# Interface edits in a nanobody against a nuclease

Target nuclease: MYEYKIKEVVQTVDGDTVDVILDLGFNMFKKERIRLNGIDAPESRTLDTEEKMFGLEAKEFLGRRMAECQNLWVATEKDGKYGRMLGDIWCGAICINEEMVKRGYAWKYDGGKKTKNFDTLRALRVKS

Starting nanobody (VHH), numbered sequentially along the chain: EVQLVESGGRLVRTGGSLRLSCAASGSISSLDTMGWFRQAPGKEREVVALIGLRSGFTWHADFVKGRFTISRDNAKNTVYLQMNSLKPEDTAVYYCAAADLRLGRQYWGQGTQVTVSS

Folding the sequences together gives this model.
């Protein structure tokens, strides 16, 4: 497991993808696109109106949650996929990936079939 | 506090090799990055190589690429600089440095002299 401090969030691409600037120390920085490990968020750029609304809400929650965080960092395994860093984003000791699922903004995903049950998300949001 | 102690600097011939060591002690669990800097007489200090203690990234300046390699020993909290194909222009005082990014603090060793003779 490899850990990086996040200097800045450049943009929230959608509910499971974010562009950041990593702080490497001594004024050295690296831009990375991070895919949030173990979750799948609804698509925010789809013609399906229901999915699009859930996707925009997930994107907005992720962006706000990261902006509120004072100690933002990412944990990743060695590069296993081309093109993107696969990681868990943390605020201090709280894993934001897990928070996204718990709060009804994303489904847990381990690489199998994607099933999109919006009632599951809706139920979690009412409870919170 | 963090204390950094360099060792291994000495006189070597052009084309030779040398390994510098930097031992970190004290409150080192919060350190994010370590690296090597150098300063030749009459010149400004310049970064040679960096290593991420938690990230594992490594970076080397272009003027040493292919000749110098930074590494670490996880068990000993020690960072190394393997210097191959040494040139007279590599003559400098080499400093170990460390950064704690959360606290915004930097720590520096006292330096070790490397001299490369013709």
């Amino acid at each position: 497991m490899y850990e990086y401090k996040i200097k800045e969030v450049v943009q929230t691409v959608d509910g499971d993808t974010v562009d950041v600037i990593l702080d490497l120390g001594f004024n050295m920085f690296k831009k990375e696109r991070i895919r949030l490990n173990g979750i799948d968020a609804p698509e925010s750029r789809t013609l399906d109106t229901e999915e699009k609304m859930f996707g925009l809400e997930a994107k907005e929650f992720l962006g706000r949650r990261m902006a509120e965080c004072q100690n933002l960092w990412v944990a990743t395994e060695k590069d296993g996929k081309y093109g993107r860093m696969l990681g868990d984003i943390w605020c201090g000791a709280i894993c934001i990936n897990e928070e996204m699922v718990k709060r009804g903004y994303a489904w847990k995903y381990d690489g199998g079939k994607k099933t999109k049950n919006f009632d599951t998300l809706r139920a979690l949001r009412v409870k919170s | 506090e963090v204390q950094l102690v360099e060792s291994g600097g000495r006189l070597v011939r052009t084309g030779g090799s040398l390994r510098l060591s930097c031992a970190a002690s004290g409150s080192i669990s919060s350190l994010d990055t370590m690296g090597w800097f150098r300063q030749a007489p009459g010149k400004e200090r310049e970064v040679v190589a960096l290593i991420g203690l938690r990230s594992g990234f490594t970076w080397h300046a272009d003027f040493v690429k292919g000749r110098f390699t930074i590494s670490r020993d996880n068990a000993k909290n020690t960072v190394y600089l393997q210097m191959n194909s040494l040139k007279p222009e590599d003559t400098a005082v080499y400093y170990c440095a460390a950064a704690d990014l959360r606290l915004g603090r930097q720590y520096w060793g006292q330096g070790t002299q490397v001299t490369v003779s013709s």

All structures and binding effects reported here were predicted by computation, and none was measured.

## Phe57→Asp/Ala99→Gly/Leu101→Phe

In this design, Phe57→Asp/Ala99→Gly/Leu101→Phe was predicted to render the binder far less sticky toward the target than the starting sequence, which remained the baseline. Originally, Phe57 in CDR2 had rested on target Leu24. In CDR3, Ala99 had touched target Phe26, and Leu101 had lain against target Lys5, Asp23 and Gly25. The variant could not be placed reliably on the target. Lost nonpolar contact and crowding were both plausible causes, but no single edit could be blamed.

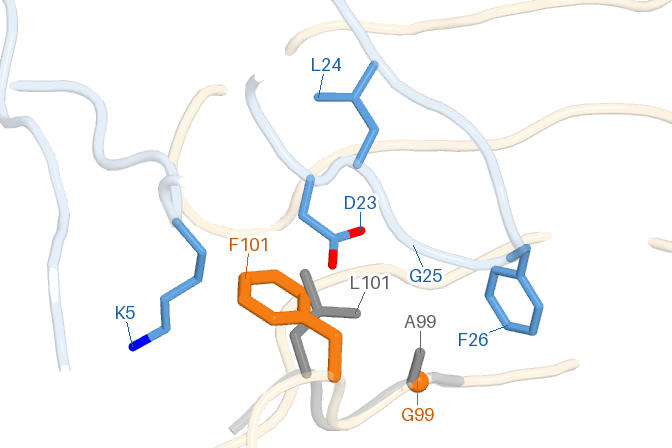
Leu101→Phe and Ala99→Gly are overlaid on the baseline pose near target Lys5, Asp23, Leu24, Gly25 and Phe26, with old side chains gray, new ones orange and target residues blue. Each close-up shows one of several predicted models, with close polar atoms joined by dashes; the discussion ignores those that don't recur across predictions.

## Leu31→Ile

The modelled interaction between the target and the Leu31→Ile variant was essentially unaffected, and the baseline was kept. Neither side chain made lasting contact with the target from this CDR1 position, which probably explained why swapping one isomer for the other mattered little.

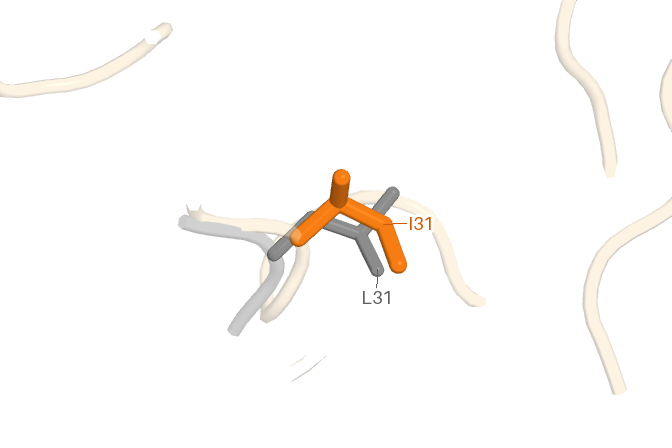
Leu31→Ile is shown, with no target residue near enough to be drawn.

## Gly56→Asp

There was reason to expect that Gly56→Asp made binding to the target much stronger, and this design became the baseline. Gly56 in CDR2 had only grazed target Tyr2. Aspartate settled against that tyrosine and formed a hydrogen bond to target Tyr4. Elsewhere, binder Phe57 gained contact with target Met28, while binder Thr33 stopped packing against target Leu24. Engaging the two tyrosines apparently outweighed any cost of bringing a negative charge close to target Asp79.

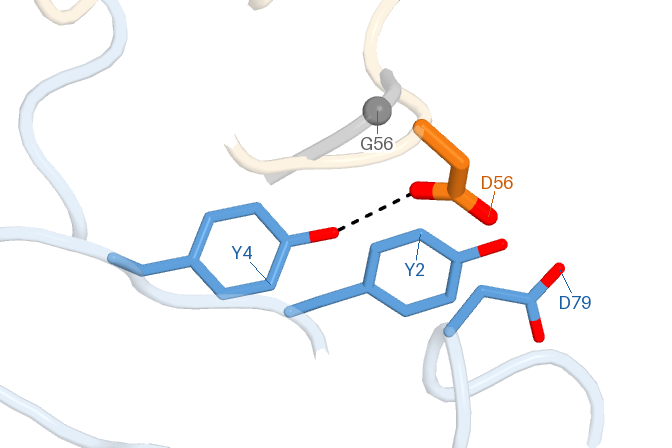
Gly56→Asp is shown with target Tyr2, Tyr4 and Asp79.

## Phe57→Pro

For mutant Phe57→Pro, predicted target binding was greatly diminished, and the edit was dropped. The baseline's CDR2 phenylalanine had spanned target Leu24 and Met28, whereas the variant had no dependable binding geometry. Proline offers a shorter reach and restricts the backbone, so it may have both uncovered these nonpolar residues and distorted the loop.

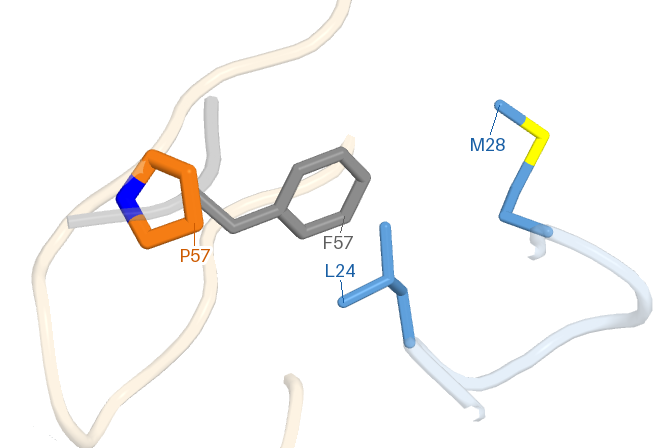
Phe57→Pro is overlaid on the baseline pose beside target Leu24 and Met28.

## Leu50→Arg

In this design, Leu50→Arg rendered the modelled binder much less sticky toward the target, so leucine was retained. Leu50 in CDR2 had nestled against target Phe26 and Met28. With arginine, no convincing complex emerged. A long, charged side chain was probably a poor match for this greasy patch, where it would have to shed water without an obvious acidic partner.

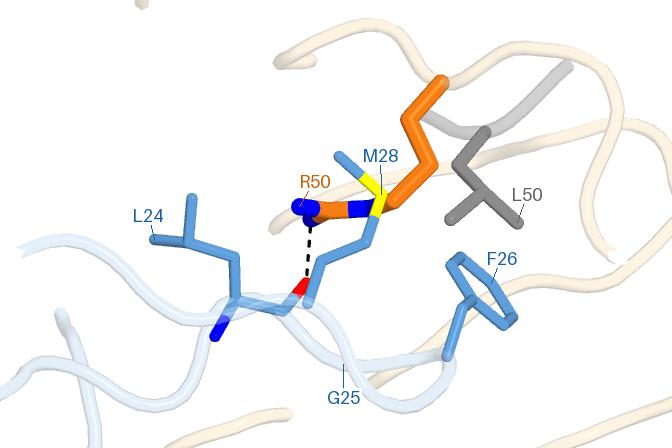
Leu50→Arg is shown with target Leu24, Gly25, Phe26 and Met28.

## Leu101→Ser

The computed interaction between the target and the Leu101→Ser variant suffered severely, and the baseline stood. Leu101 in CDR3 had covered target Lys5, Asp23 and Gly25, but the variant's placement was too uncertain to assign contacts. Although two of those residues are charged, the lysine's hydrocarbon stem and the flat surface at glycine can support nonpolar packing. Serine was probably too small and polar to provide it.

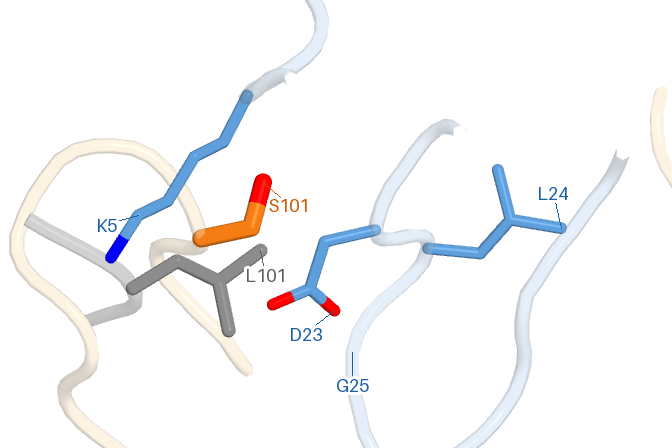
Leu101→Ser is shown with target Lys5, Asp23, Leu24 and Gly25.

## Asp56→Ser

Asp56→Ser was expected to make binding to the target neither appreciably stronger nor weaker, and aspartate stayed in the baseline. Serine preserved the packing against target Tyr2 and the hydrogen bond to target Tyr4. It added a backbone hydrogen bond to Tyr4 and replaced the like-charge approach to target Asp79 with a hydrogen bond. The contacts did not explain why these additions brought no gain. The tie did suggest that a small polar side chain mattered more here than a negative charge.

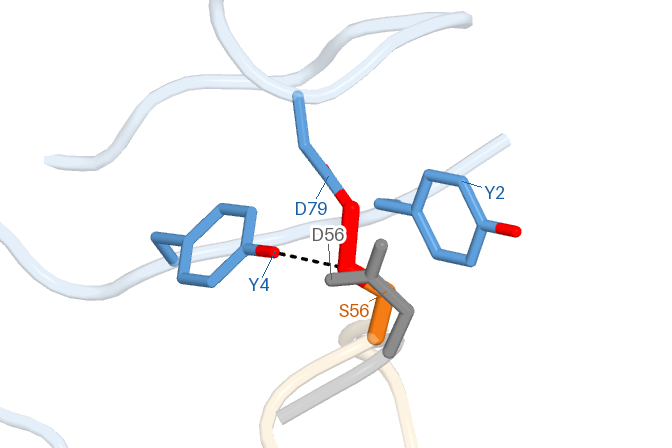
Asp56→Ser is shown with target Tyr2, Tyr4 and Asp79.

## Ser55→Tyr

For mutant Ser55→Tyr, computed target binding was sharply diminished, and serine was kept. Ser55 in CDR2 had sat against target Tyr4, next to the backbone hydrogen bond between binder Arg54 and target Glu3. The variant found no well-defined position on the target. With the two backbones so close, there may have been too little room for an aromatic ring.

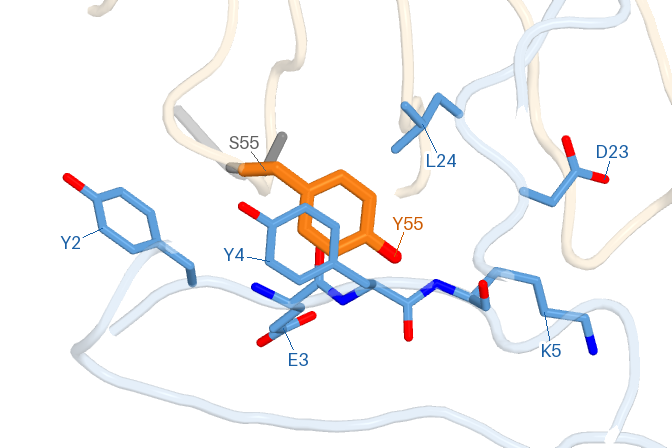
Ser55→Tyr is overlaid on the baseline pose near target Tyr2, Glu3, Tyr4, Lys5, Asp23 and Leu24.

## Gln106→Phe

In this design, Gln106→Phe was predicted to leave the binder far less sticky toward the target, and it was not carried forward. Gln106 in CDR3 had been one of the side chains surrounding target Phe26. Another aromatic ring might in principle have stacked there, yet no reliable bound arrangement was obtained. The rigid ring possibly did not fit where the slimmer, flexible glutamine had.

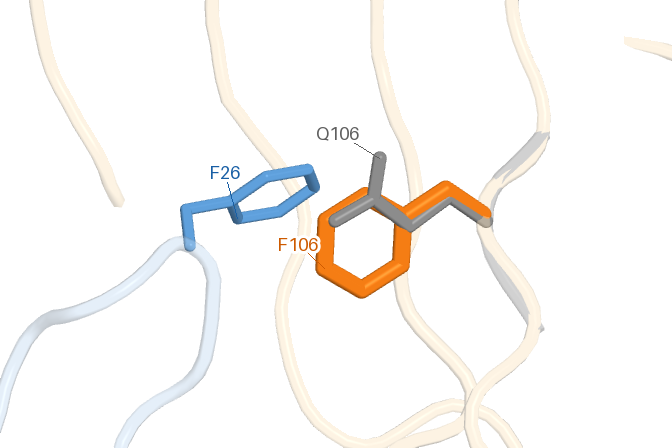
Gln106→Phe is overlaid on the baseline pose beside target Phe26.

## Ser55→Trp/Asp56→Asn/Arg102→His

The predicted interaction between the target and the Ser55→Trp/Asp56→Asn/Arg102→His variant suffered, so the baseline was unchanged. The binder shifted on the target. Trp55 reached target Lys5 and Trp73 as well as Tyr4, which serine had touched. Asn56 gave up aspartate's contacts with target Tyr2 and Tyr4, instead lying against target Glu3 and hydrogen bonding to the backbones of target Met1 and Glu3. In CDR3, Arg102 had formed a salt bridge with target Glu3, whereas His102 made no persistent contact.

Binder Arg54 also lost its backbone hydrogen bond and salt bridge to target Glu3. Binder Phe57 traded target Met28 for Tyr4, and binder Thr33 and Trp59 picked up packing against target Leu24. The new contacts apparently did not repay those lost, although the edits' separate effects were unresolved.

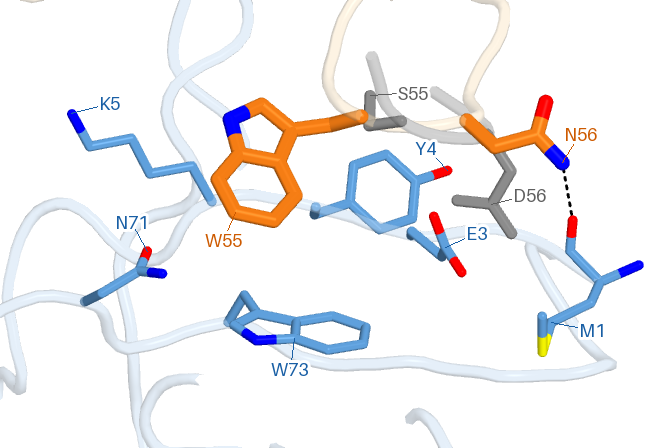
Ser55→Trp and Asp56→Asn are shown near target Met1, Glu3, Tyr4, Lys5, Asn71 and Trp73, with the baseline binder overlaid on the new pose.

## Phe57→Val

There was reason to expect that Phe57→Val made binding to the target much weaker, and phenylalanine remained. No trustworthy complex replaced the one in which the ring had covered target Leu24 and Met28. Valine is nonpolar but short and branched near the backbone, so hydrophobicity without reach appeared insufficient.

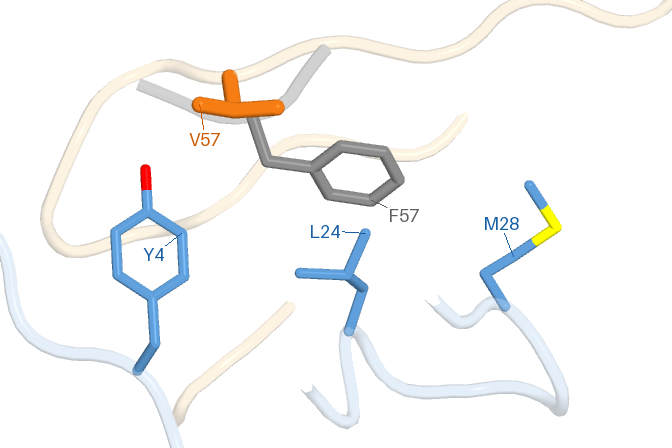
Phe57→Val is overlaid on the baseline pose near target Tyr4, Leu24 and Met28.

## Phe57→Met

For mutant Phe57→Met, modelled target binding was greatly diminished, and the baseline again held. Methionine is longer than valine, but this variant also could not be positioned with confidence against target Leu24 and Met28. Together with the proline and valine results, this suggested that the site favored the broad, flat face of phenylalanine.

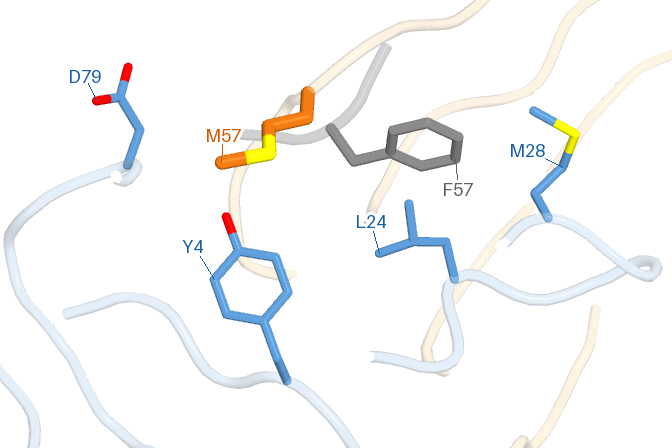
Phe57→Met is overlaid on the baseline pose near target Tyr4, Leu24, Met28 and Asp79.

## Leu101→Tyr

In this design, Leu101→Tyr was computed to render the binder much less sticky toward the target, and the edit was set aside. Leucine's fit against target Lys5, Asp23 and Gly25 gave way to an uncertain binding mode. Since both the smaller serine and the larger tyrosine fared poorly, the position seemed to need a nonpolar side chain of about leucine's size and shape.

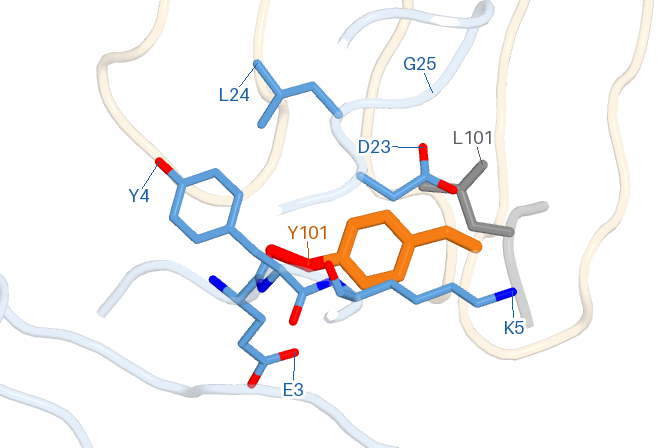
Leu101→Tyr is shown with target Glu3, Tyr4, Lys5, Asp23, Leu24 and Gly25.

## Arg54→His/Ala97→Val/Ala99→Glu

The predicted interaction between the target and the Arg54→His/Ala97→Val/Ala99→Glu variant benefited, and all three edits joined Asp56 in the baseline. In CDR2, His54 kept the backbone-to-backbone hydrogen bond with target Glu3 but lost arginine's salt bridge to it. In CDR3, Val97 and Glu99 touched target Phe26 as the alanines had, and Glu99 added a hydrogen bond to its backbone.

Binder Asp32 also gained a salt bridge with target Lys5, and binder Asp56 exchanged its hydrogen bond to target Tyr4 for a backbone-mediated one. Fuller packing around Phe26 and the new polar links may have contributed, but no edit was tested alone.

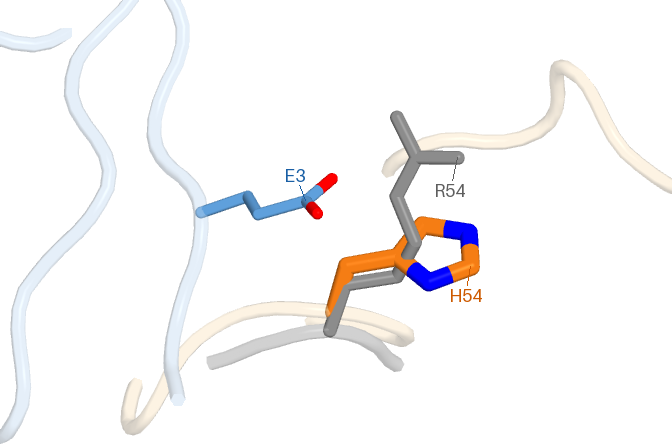
Arg54→His is shown with target Glu3.

## Ser55→Gly

Ser55→Gly was expected to make binding to the target far weaker, and the baseline kept serine. That side chain had leaned on target Tyr4, and without it the binder had no clear placement. Glycine may have both removed the contact and loosened CDR2, so smallness alone did not appear to satisfy this position.

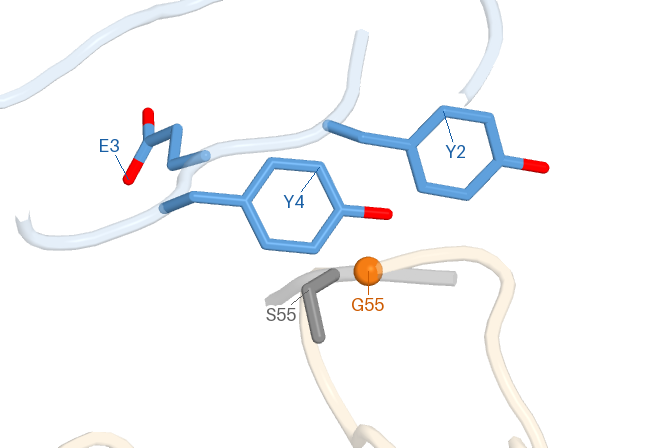
Ser55→Gly is shown with target Tyr2, Glu3 and Tyr4.

## Asp32→Tyr/Ser55→Arg/Leu101→His

For mutant Asp32→Tyr/Ser55→Arg/Leu101→His, predicted target binding was severely diminished, and none of the edits was adopted. Asp32 in CDR1 had paired with target Lys5, Ser55 had touched target Tyr4, and Leu101 had covered target Lys5, Asp23 and Gly25. The variant yielded no credible complex. Tyrosine could not have kept the salt bridge, and arginine may have crowded the interface or repelled Lys5, but the combined edits obscured the cause.

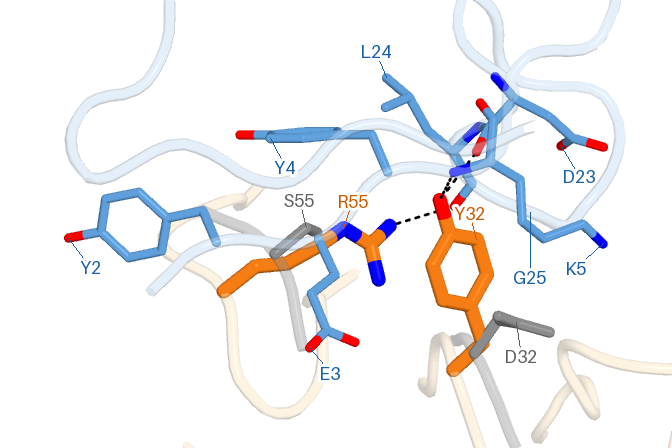
Asp32→Tyr and Ser55→Arg are shown with target Tyr2, Glu3, Tyr4, Lys5, Asp23, Leu24 and Gly25.

## Ser55→Trp

In this design, Ser55→Trp rendered the modelled binder far less sticky toward the target, leaving the baseline in place. Serine had fitted against target Tyr4, while no contacts could be reliably assigned to tryptophan. The large ring had been accommodated earlier, but alongside other edits and in a shifted, less favorable pose. It probably lacked room in the baseline arrangement.

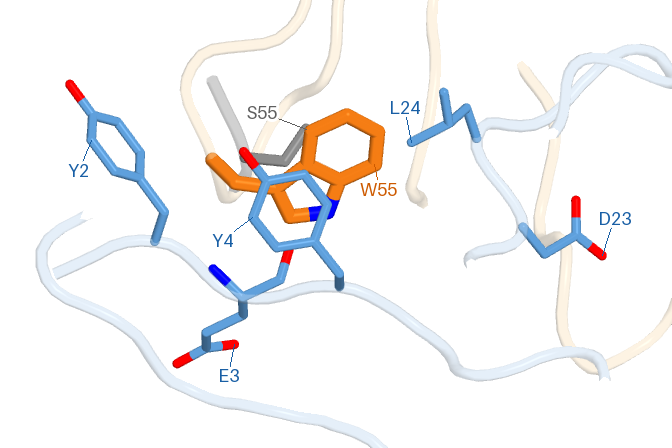
Ser55→Trp is overlaid on the baseline pose near target Tyr2, Glu3, Tyr4, Asp23 and Leu24.

## Arg54→His/Gly56→Asp/Ala97→Val/Ala99→Glu

The best design overall carried Arg54→His/Gly56→Asp/Ala97→Val/Ala99→Glu. It was predicted to bind far better than the starting nanobody, and its interface was modelled with confidence.

Final sequence: EVQLVESGGRLVRTGGSLRLSCAASGSISSLDTMGWFRQAPGKEREVVALIGLHSDFTWHADFVKGRFTISRDNAKNTVYLQMNSLKPEDTAVYYCVAEDLRLGRQYWGQGTQVTVSS

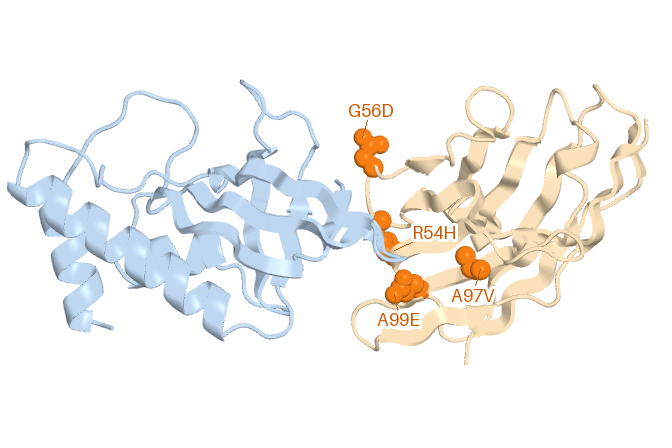
The whole final complex is shown with the target pale blue, the binder pale orange and the side chains that differ from the start as orange spheres.

The predictions favored a largely nonpolar enclosure around target Phe26, formed by binder Thr33, framework Phe37, Leu50, Val97, Glu99 and Gln106. Thr33 and Glu99 added hydrogen bonds to the target backbone at Leu24 and Phe26, respectively. Beside this enclosure, the preferred binder had phenylalanine at position 57 across target Leu24 and Met28, Trp59 against Met28, and a medium-sized aliphatic side chain, leucine, at position 101.

Along the target strand from Tyr2 to Lys5, the predictions favored serine at binder position 55 and a small polar residue, aspartate or serine, at 56. The best design also paired its backbone at position 54 with target Glu3 and its Asp32 with target Lys5, although neither contribution was isolated. The computed results argued against arginine at binder position 50, glycine or bulky rings at 55, glycine at 56, the nonaromatic replacements tried at 57, serine or tyrosine at 101, and phenylalanine at 106.